# Fitting a helical minibinder to a mycobacterial secreted protein

How does a binder cover greasy side chains when charged ones sit right beside them? That is the problem posed by this site on a secreted protein from the Mycobacterium simiae complex. Its strands and loops mix valines, leucines and phenylalanines, which favor burial, with acids and bases that need water or a polar partner.

The target sequence: MHGWKRLAACGAAFTASMSTVATAGIATAGAEGGTIVVLDSKLRRCDFSLVSTVPMVPRSALGTGQVIVHTSGGKAVAEVTLSDAPAPGTHFDVVLIQEPRPAAGNCGPGDPGTAFSGLDTDAAGGGTVTVSDTIRPGTTGVWVLIQRPNPNSQNPAEFYTSEFVAPV

The starting binder, 74 residues with two helices joined by a loop: SREELEELLRYLKQKLEMKKFNPKNYAEQFKKYKEKGAKGPYFTEEYFKKQMAEMKQDQEELEALYEKYKKELQ

Predicted starting complex, target first:
Amino acid sequence: MHGWKRLAACGAAFTASMSTVATAGIATAGAEGGTIVVLDSKLRRCDFSLVSTVPMVPRSALGTGQVIVHTSGGKAVAEVTLSDAPAPGTHFDVVLIQEPRPAAGNCGPGDPGTAFSGLDTDAAGGGTVTVSDTIRPGTTGVWVLIQRPNPNSQNPAEFYTSEFVAPV
Amino acid sequence: SREELEELLRYLKQKLEMKKFNPKNYAEQFKKYKEKGAKGPYFTEEYFKKQMAEMKQDQEELEALYEKYKKELQ
Repeated sequence: MHGWKRLAACGAAFTASMSTVATAGIATAGAEGGTIVVLDSKLRRCDFSLVSTVPMVPRSALGTGQVIVHTSGGKAVAEVTLSDAPAPGTHFDVVLIQEPRPAAGNCGPGDPGTAFSGLDTDAAGGGTVTVSDTIRPGTTGVWVLIQRPNPNSQNPAEFYTSEFVAPV
Repeated sequence: SREELEELLRYLKQKLEMKKFNPKNYAEQFKKYKEKGAKGPYFTEEYFKKQMAEMKQDQEELEALYEKYKKELQ
């Protein structure tokens, strides 16, 4: 009930997409405590800074998505939705990243303040996953990276990142 | 081809709608962060203004790209 009033009639076209996903995933009472974060096709370093050499809208990263971030029991929880990705039937890595990080800090598997999961797109290029991590001392926010590797490049073949860091 | 261009325009239009929503959502969330006392380099007023300006620039660039491809379809 209250989620509809807060998401509702303010309806941009993203509201229609969010309403489809949100009705399935957000219409619960828990959605009122979450931070809604739009995903964008921007490549970011581990400290959330933009990679200045990457086009703002890569041709291979035309999907849309969102993340709902909330906290529960000392954990940051990210409910991730990807929609209409141009790579159907495909596995993506999904990473929840805690900030701030040291300037030279890494955010790969096994690194502090990173939690890895995965998402497999269906025939329509969509999928969902929930990823969580224990909030570390000094963490003030989190963001999400979705990507699939390119075996012939250091840049991922397809990627989506949070538009802003969500507080925790 | 025309078919490929039409498909690209559909994707770009969807992204434009997402980019119109995002600044409003971010501003609403930032107000909540300040009320809750969120601290750190990502939650200052200066950082917020920078991010909002970048989001506006992104939207303008994508709109320009969309219009370019729309004209090529004609």

Every verdict on binding comes from a predicted score for the interface, and the structures are likewise computed rather than measured. Each round edits the current lead, the best design so far, and is compared with it.

## Round 1: N22A

With N22A, predicted affinity rises sharply. The asparagine, in the binder's first helix, lies against target V38 and hydrogen-bonds to target E163. Alanine keeps only the V38 contact, while binder L65 picks up target M56. A small nonpolar group probably suits this spot better than an amide that is costly to bury. This variant becomes the current lead.

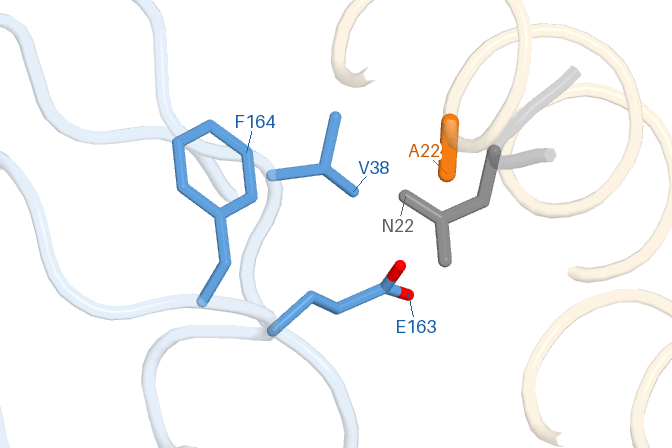
N22A beside target V38, E163 and F164, with the old side chain gray, the new one orange and target residues blue. These views use one predicted model apiece and draw its polar contacts as dashes; only those that persist from model to model count as bonds in the text.

## Round 2: L62G

L62G makes predicted binding stronger and is carried forward. In the binder's second helix, the leucine only grazes target M56 and V57, and glycine grazes just M56. Elsewhere, binder K15 gains a salt bridge to target D40, though binder D58 nears the similarly charged target E163. Removing the side chain may let the helices settle differently.

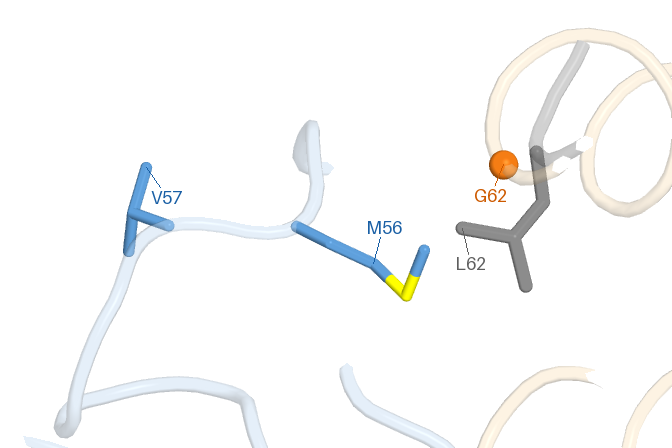
Binder edit L62G near target M56 and V57.

## Round 3: N25I

N25I comes out behind in the prediction and is dropped. This first-helix asparagine touches target I36 and hydrogen-bonds to its backbone. Isoleucine touches target I36 and V38 but cannot make that bond, and binder F21 loses its contact with V38. Extra nonpolar surface seems a poor trade for satisfying the strand's backbone.

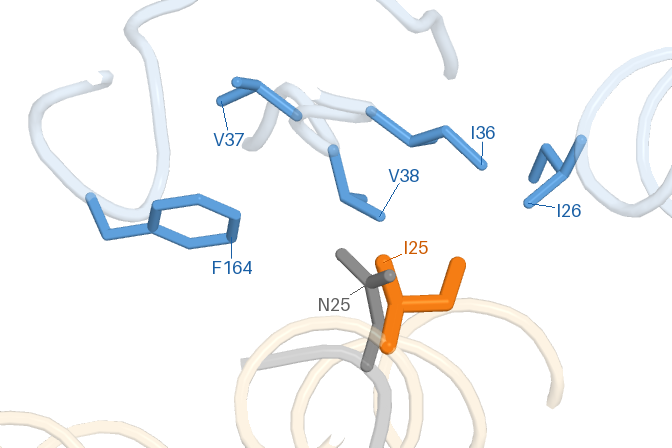
N25I with target I36, V37, V38 and F164.

## Round 4: K70L

K70L leaves predicted affinity essentially unchanged, so the current lead stays. Neither side chain at this second-helix position holds a contact with the target. New contacts from binder M18 to target T23 and from binder L65 to target V57 bring no evident benefit.

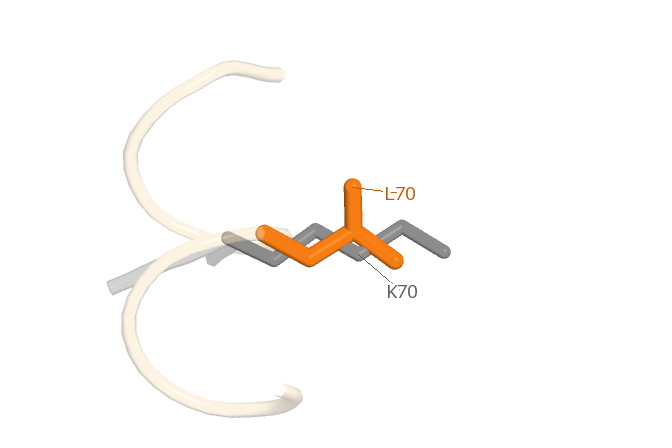
K70L, with no target residue close enough to draw.

## Round 5: L16F+A22H+N25W+M55D

L16F+A22H+N25W+M55D brings a large predicted loss and is discarded. In the current lead, these binder positions touch target M56, V38, I36 and E163, respectively. The variant cannot be placed reliably, so its contacts are unknown. Bulky rings could crowd the target strand and aspartate could repel E163, but no single edit can be blamed.

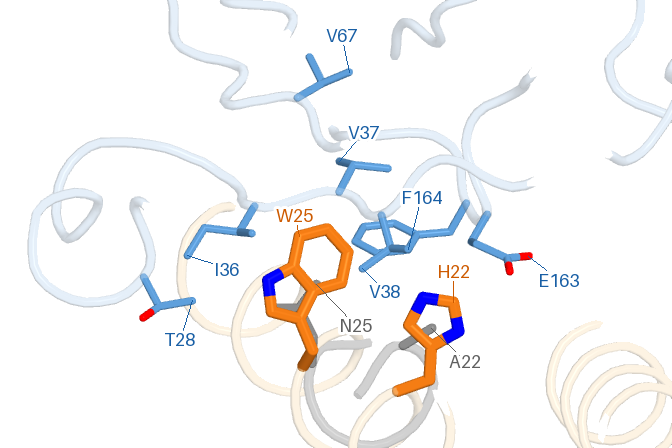
N25W and A22H laid onto the earlier design's pose, near target I36, V38, E163 and F164.

## Round 6: Q14K+Y42H+D58S+K70L

Q14K+Y42H+D58S+K70L comes out ahead in the prediction, and all four edits enter the current lead. Binder Q14, in the first helix, merely brushes target T64, whereas lysine forms a salt bridge with target D84. In the second helix, D58S removes a negative charge from beside target D40 and E163, leaving a serine that makes only light contact. Both changes plausibly suit the site's acids.

In the binder's loop, histidine keeps the tyrosine's contacts with target E99 and V165. It gives up target P100, along with hydrogen bonds to E99 and the D47 backbone. Binder L70 still has no lasting partner and made no difference alone. The gain probably lies among the other edits, but their shares cannot be separated.

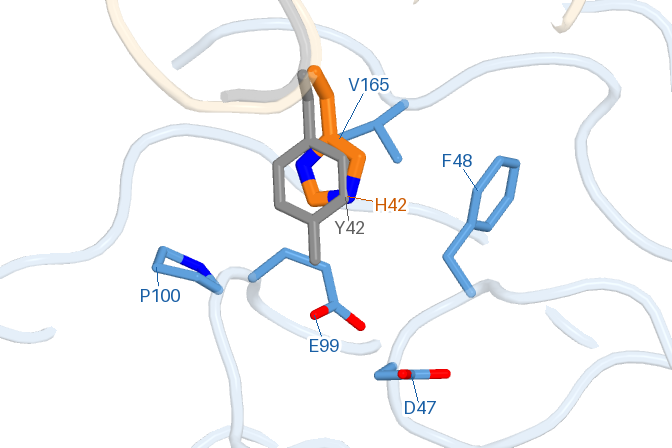
Y42H among target D47, F48, E99, P100 and V165.

## Round 7: M55F

Predicted binding is weaker with M55F, so methionine stays. Both side chains reach from the second helix to target E163. With the ring in place, binder K19 no longer rests against target D40, nor binder E54 against target K42, although binder P41 gains target P100. A rigid ring may fit this charged patch less easily than a flexible chain.

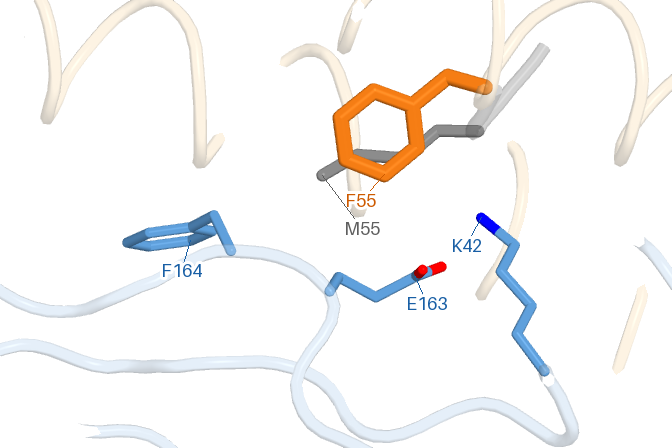
M55F beside target K42, E163 and F164.

## Round 8: Y11L+A22S+P23L+Y33W

Predicted affinity falls with Y11L+A22S+P23L+Y33W, and none of these first-helix edits is kept. Binder Y11 touches target L62 and D84, while leucine retains only D84. Tryptophan loses the contact that binder Y33 makes with target P167, and position 23 has no stable partner either way.

Serine at binder position 22 keeps target V38 and restores a hydrogen bond to target E163, but binder N25 and Q29 stop packing against target I36 and T35. Any of these changes could contribute.

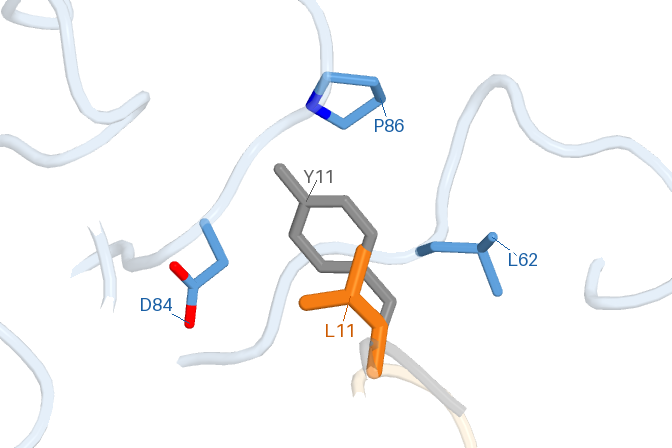
Y11L in the combined variant, near target L62, D84 and P86.

## Round 9: Y11L

On its own, Y11L is far inferior by the predicted score and is rejected. This time leucine touches both target L62 and D84, as tyrosine does. The losses appear elsewhere: binder F21, N25 and E54 no longer pack against target V38, I36 and K42, respectively. The broad ring may help seat the whole binder. The same edit costs less within the round 8 combination, a hint that effects here do not simply add.

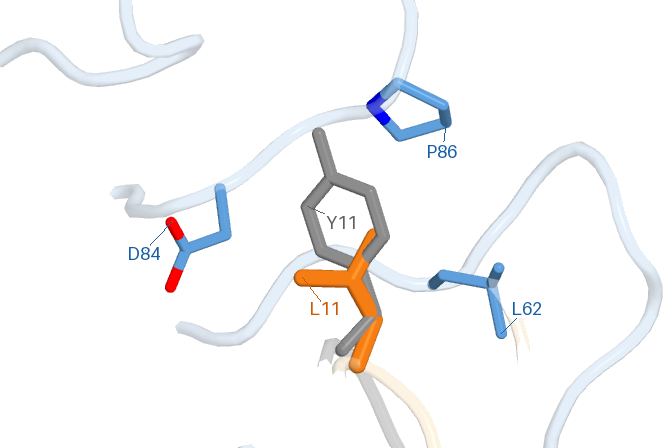
Y11L alone, near target L62, D84 and P86.

## Round 10: K32Q

K32Q makes predicted binding much weaker, and the lysine stays. Neither residue at this first-helix position keeps hold of the target, so direct contacts do not explain the result. Binder F21, N25 and Q29 lose packing against target V38, I36 and F164. Meanwhile Q29 gains a hydrogen bond to the I36 backbone, and binder F43 reaches target G141. The effect may be an indirect one on how the helix sits.

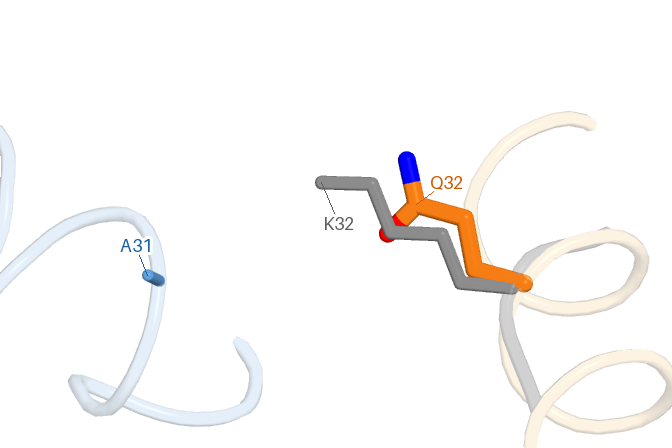
K32Q near target A31.

## Round 11: L65F

L65F comes out level in the prediction and is not adopted. Leucine in the second helix rests on target V57, and phenylalanine touches both V57 and R59. The position appears to have room for a ring without rewarding it.

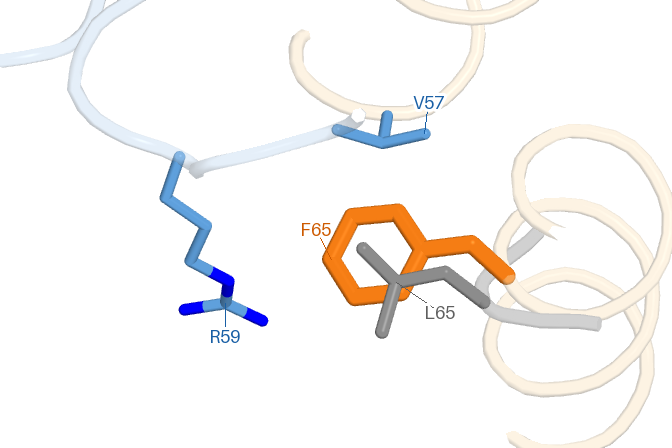
L65F beside target V57 and R59.

## Round 12: F21V+K32E+E54R+E61R

With F21V+K32E+E54R+E61R, predicted affinity falls steeply, and the current lead stands. Shrinking binder F21 removes its contact with target V38, while position 32 remains without a partner. Binder E54 forms a salt bridge with target R44 and touches K42 and L50, but arginine only skims target E163. Binder E61 touches target M56 and hydrogen-bonds to its backbone, and arginine there does neither.

The whole binder also shifts, losing the contact from its K15 to target T64 and the bond from its Q51 to the target E163 backbone. The charge reversals and the missing ring are all plausible causes.

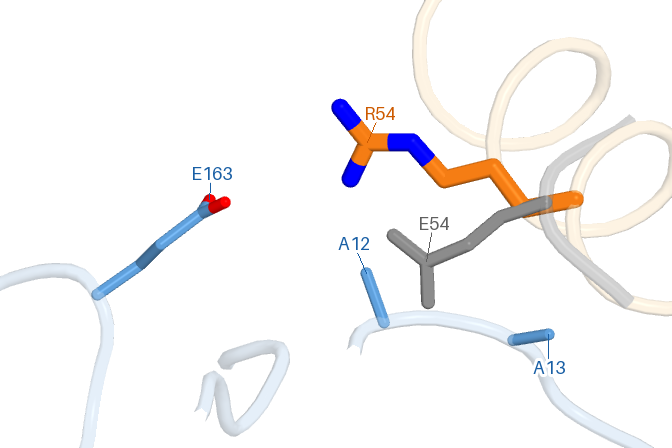
E54R with target A12, A13 and E163, the old binder laid onto the new pose.

## Round 13: Q57E

Predicted binding holds steady with Q57E, so glutamine is retained. Both side chains lie against target M56 from the second helix. Their shapes are similar, and this contact seems indifferent to the added charge.

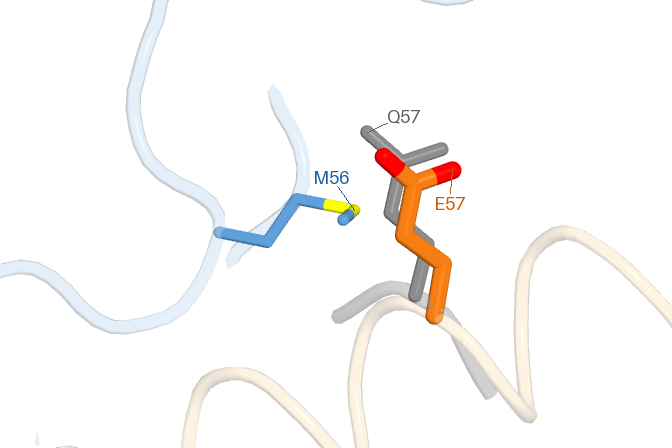
Q57E beside target M56.

## Round 14: K39R

K39R yields neither a clear predicted gain nor a loss, and it is left out. Lysine and arginine in the binder's loop each just brush target T140. Keeping the same charge at such a marginal contact would be expected to change little.

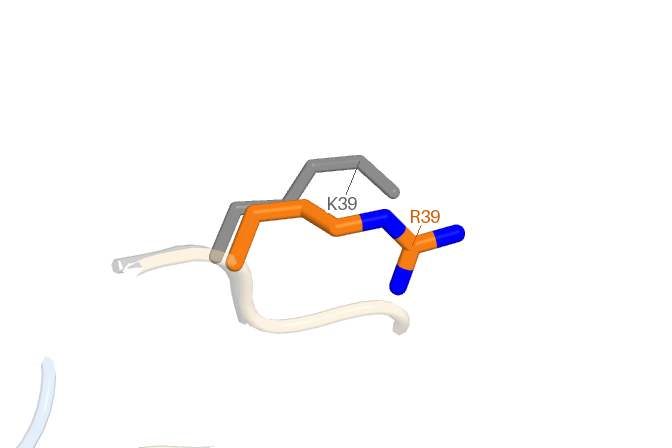
K39R, with no target residue near enough to show.

## Round 15: M18T+Q29N+K32Y+K39Q

M18T+Q29N+K32Y+K39Q finishes far behind in the prediction and is set aside. In the current lead, binder M18 covers target V38 and T64, and binder Q29 meets target T35 and F164. Binder K32 has no lasting contact, and K39 skims target T140. The variant has no dependable placement. Shortening the contacting side chains may loosen the first helix, and round 10 makes the loss of K32 another suspect.

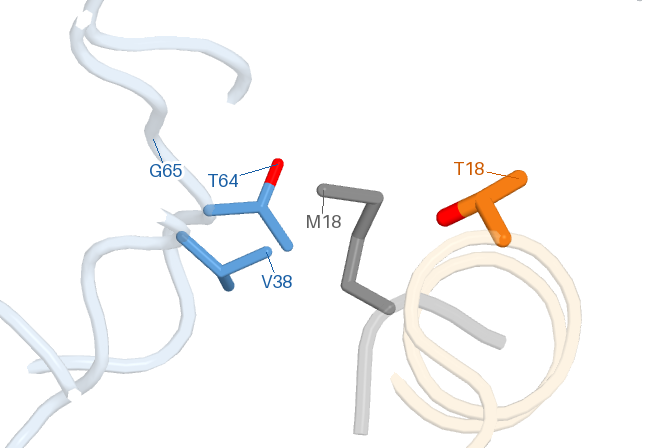
M18T laid onto the earlier design's pose, near target V38, T64 and G65.

## The final design

The best design overall is the one from round 6, carrying Q14K+N22A+Y42H+D58S+L62G+K70L. Its predicted binding is far stronger than that of the starting binder, and its interface is modelled with confidence.

The final sequence: SREELEELLRYLKKKLEMKKFAPKNYAEQFKKYKEKGAKGPHFTEEYFKKQMAEMKQSQEEGEALYEKYLKELQ

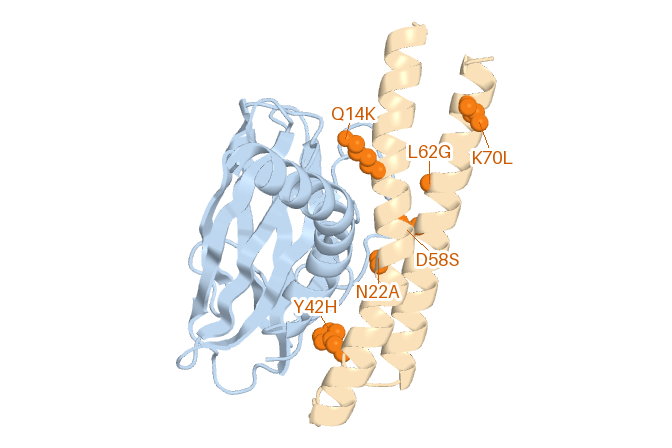
The final complex, with the target pale blue, the binder pale orange and side chains that differ from the start as orange spheres.

## What this target wants from a binder

The predictions favor a first helix fitted closely along the target's I36–V38 strand and L62 loop. Single edits support an aromatic tyrosine at binder position 11, a small nonpolar residue at 22 and an asparagine at 25 that bonds to the target backbone. Binder M18 and F21 complete the nonpolar cover over target V38, while binder Y26, Q29, Y33 and F43 line the target's F164–P167 stretch, though none of these is tested alone.

Around that core, the favored design matches charges. Binder K15 and K19 pair with target D40, binder K14 with target D84, and binder E54 with target R44. A neutral serine at binder position 58 avoids adding another acid near target D40, and binder Q51 and E61 bond to the target backbone. This part rests on modelled contacts and combined edits.

The predictions also prefer flexible methionine at binder position 55, glycine at 62 and lysine at 32, even though the last two make little or no contact. They argue against trading the backbone bond at 25 for bulk, removing the ring at 11 or adding one at 55. Less certainly, they discourage crowding position 22 and reversing the acids at 54 and 61.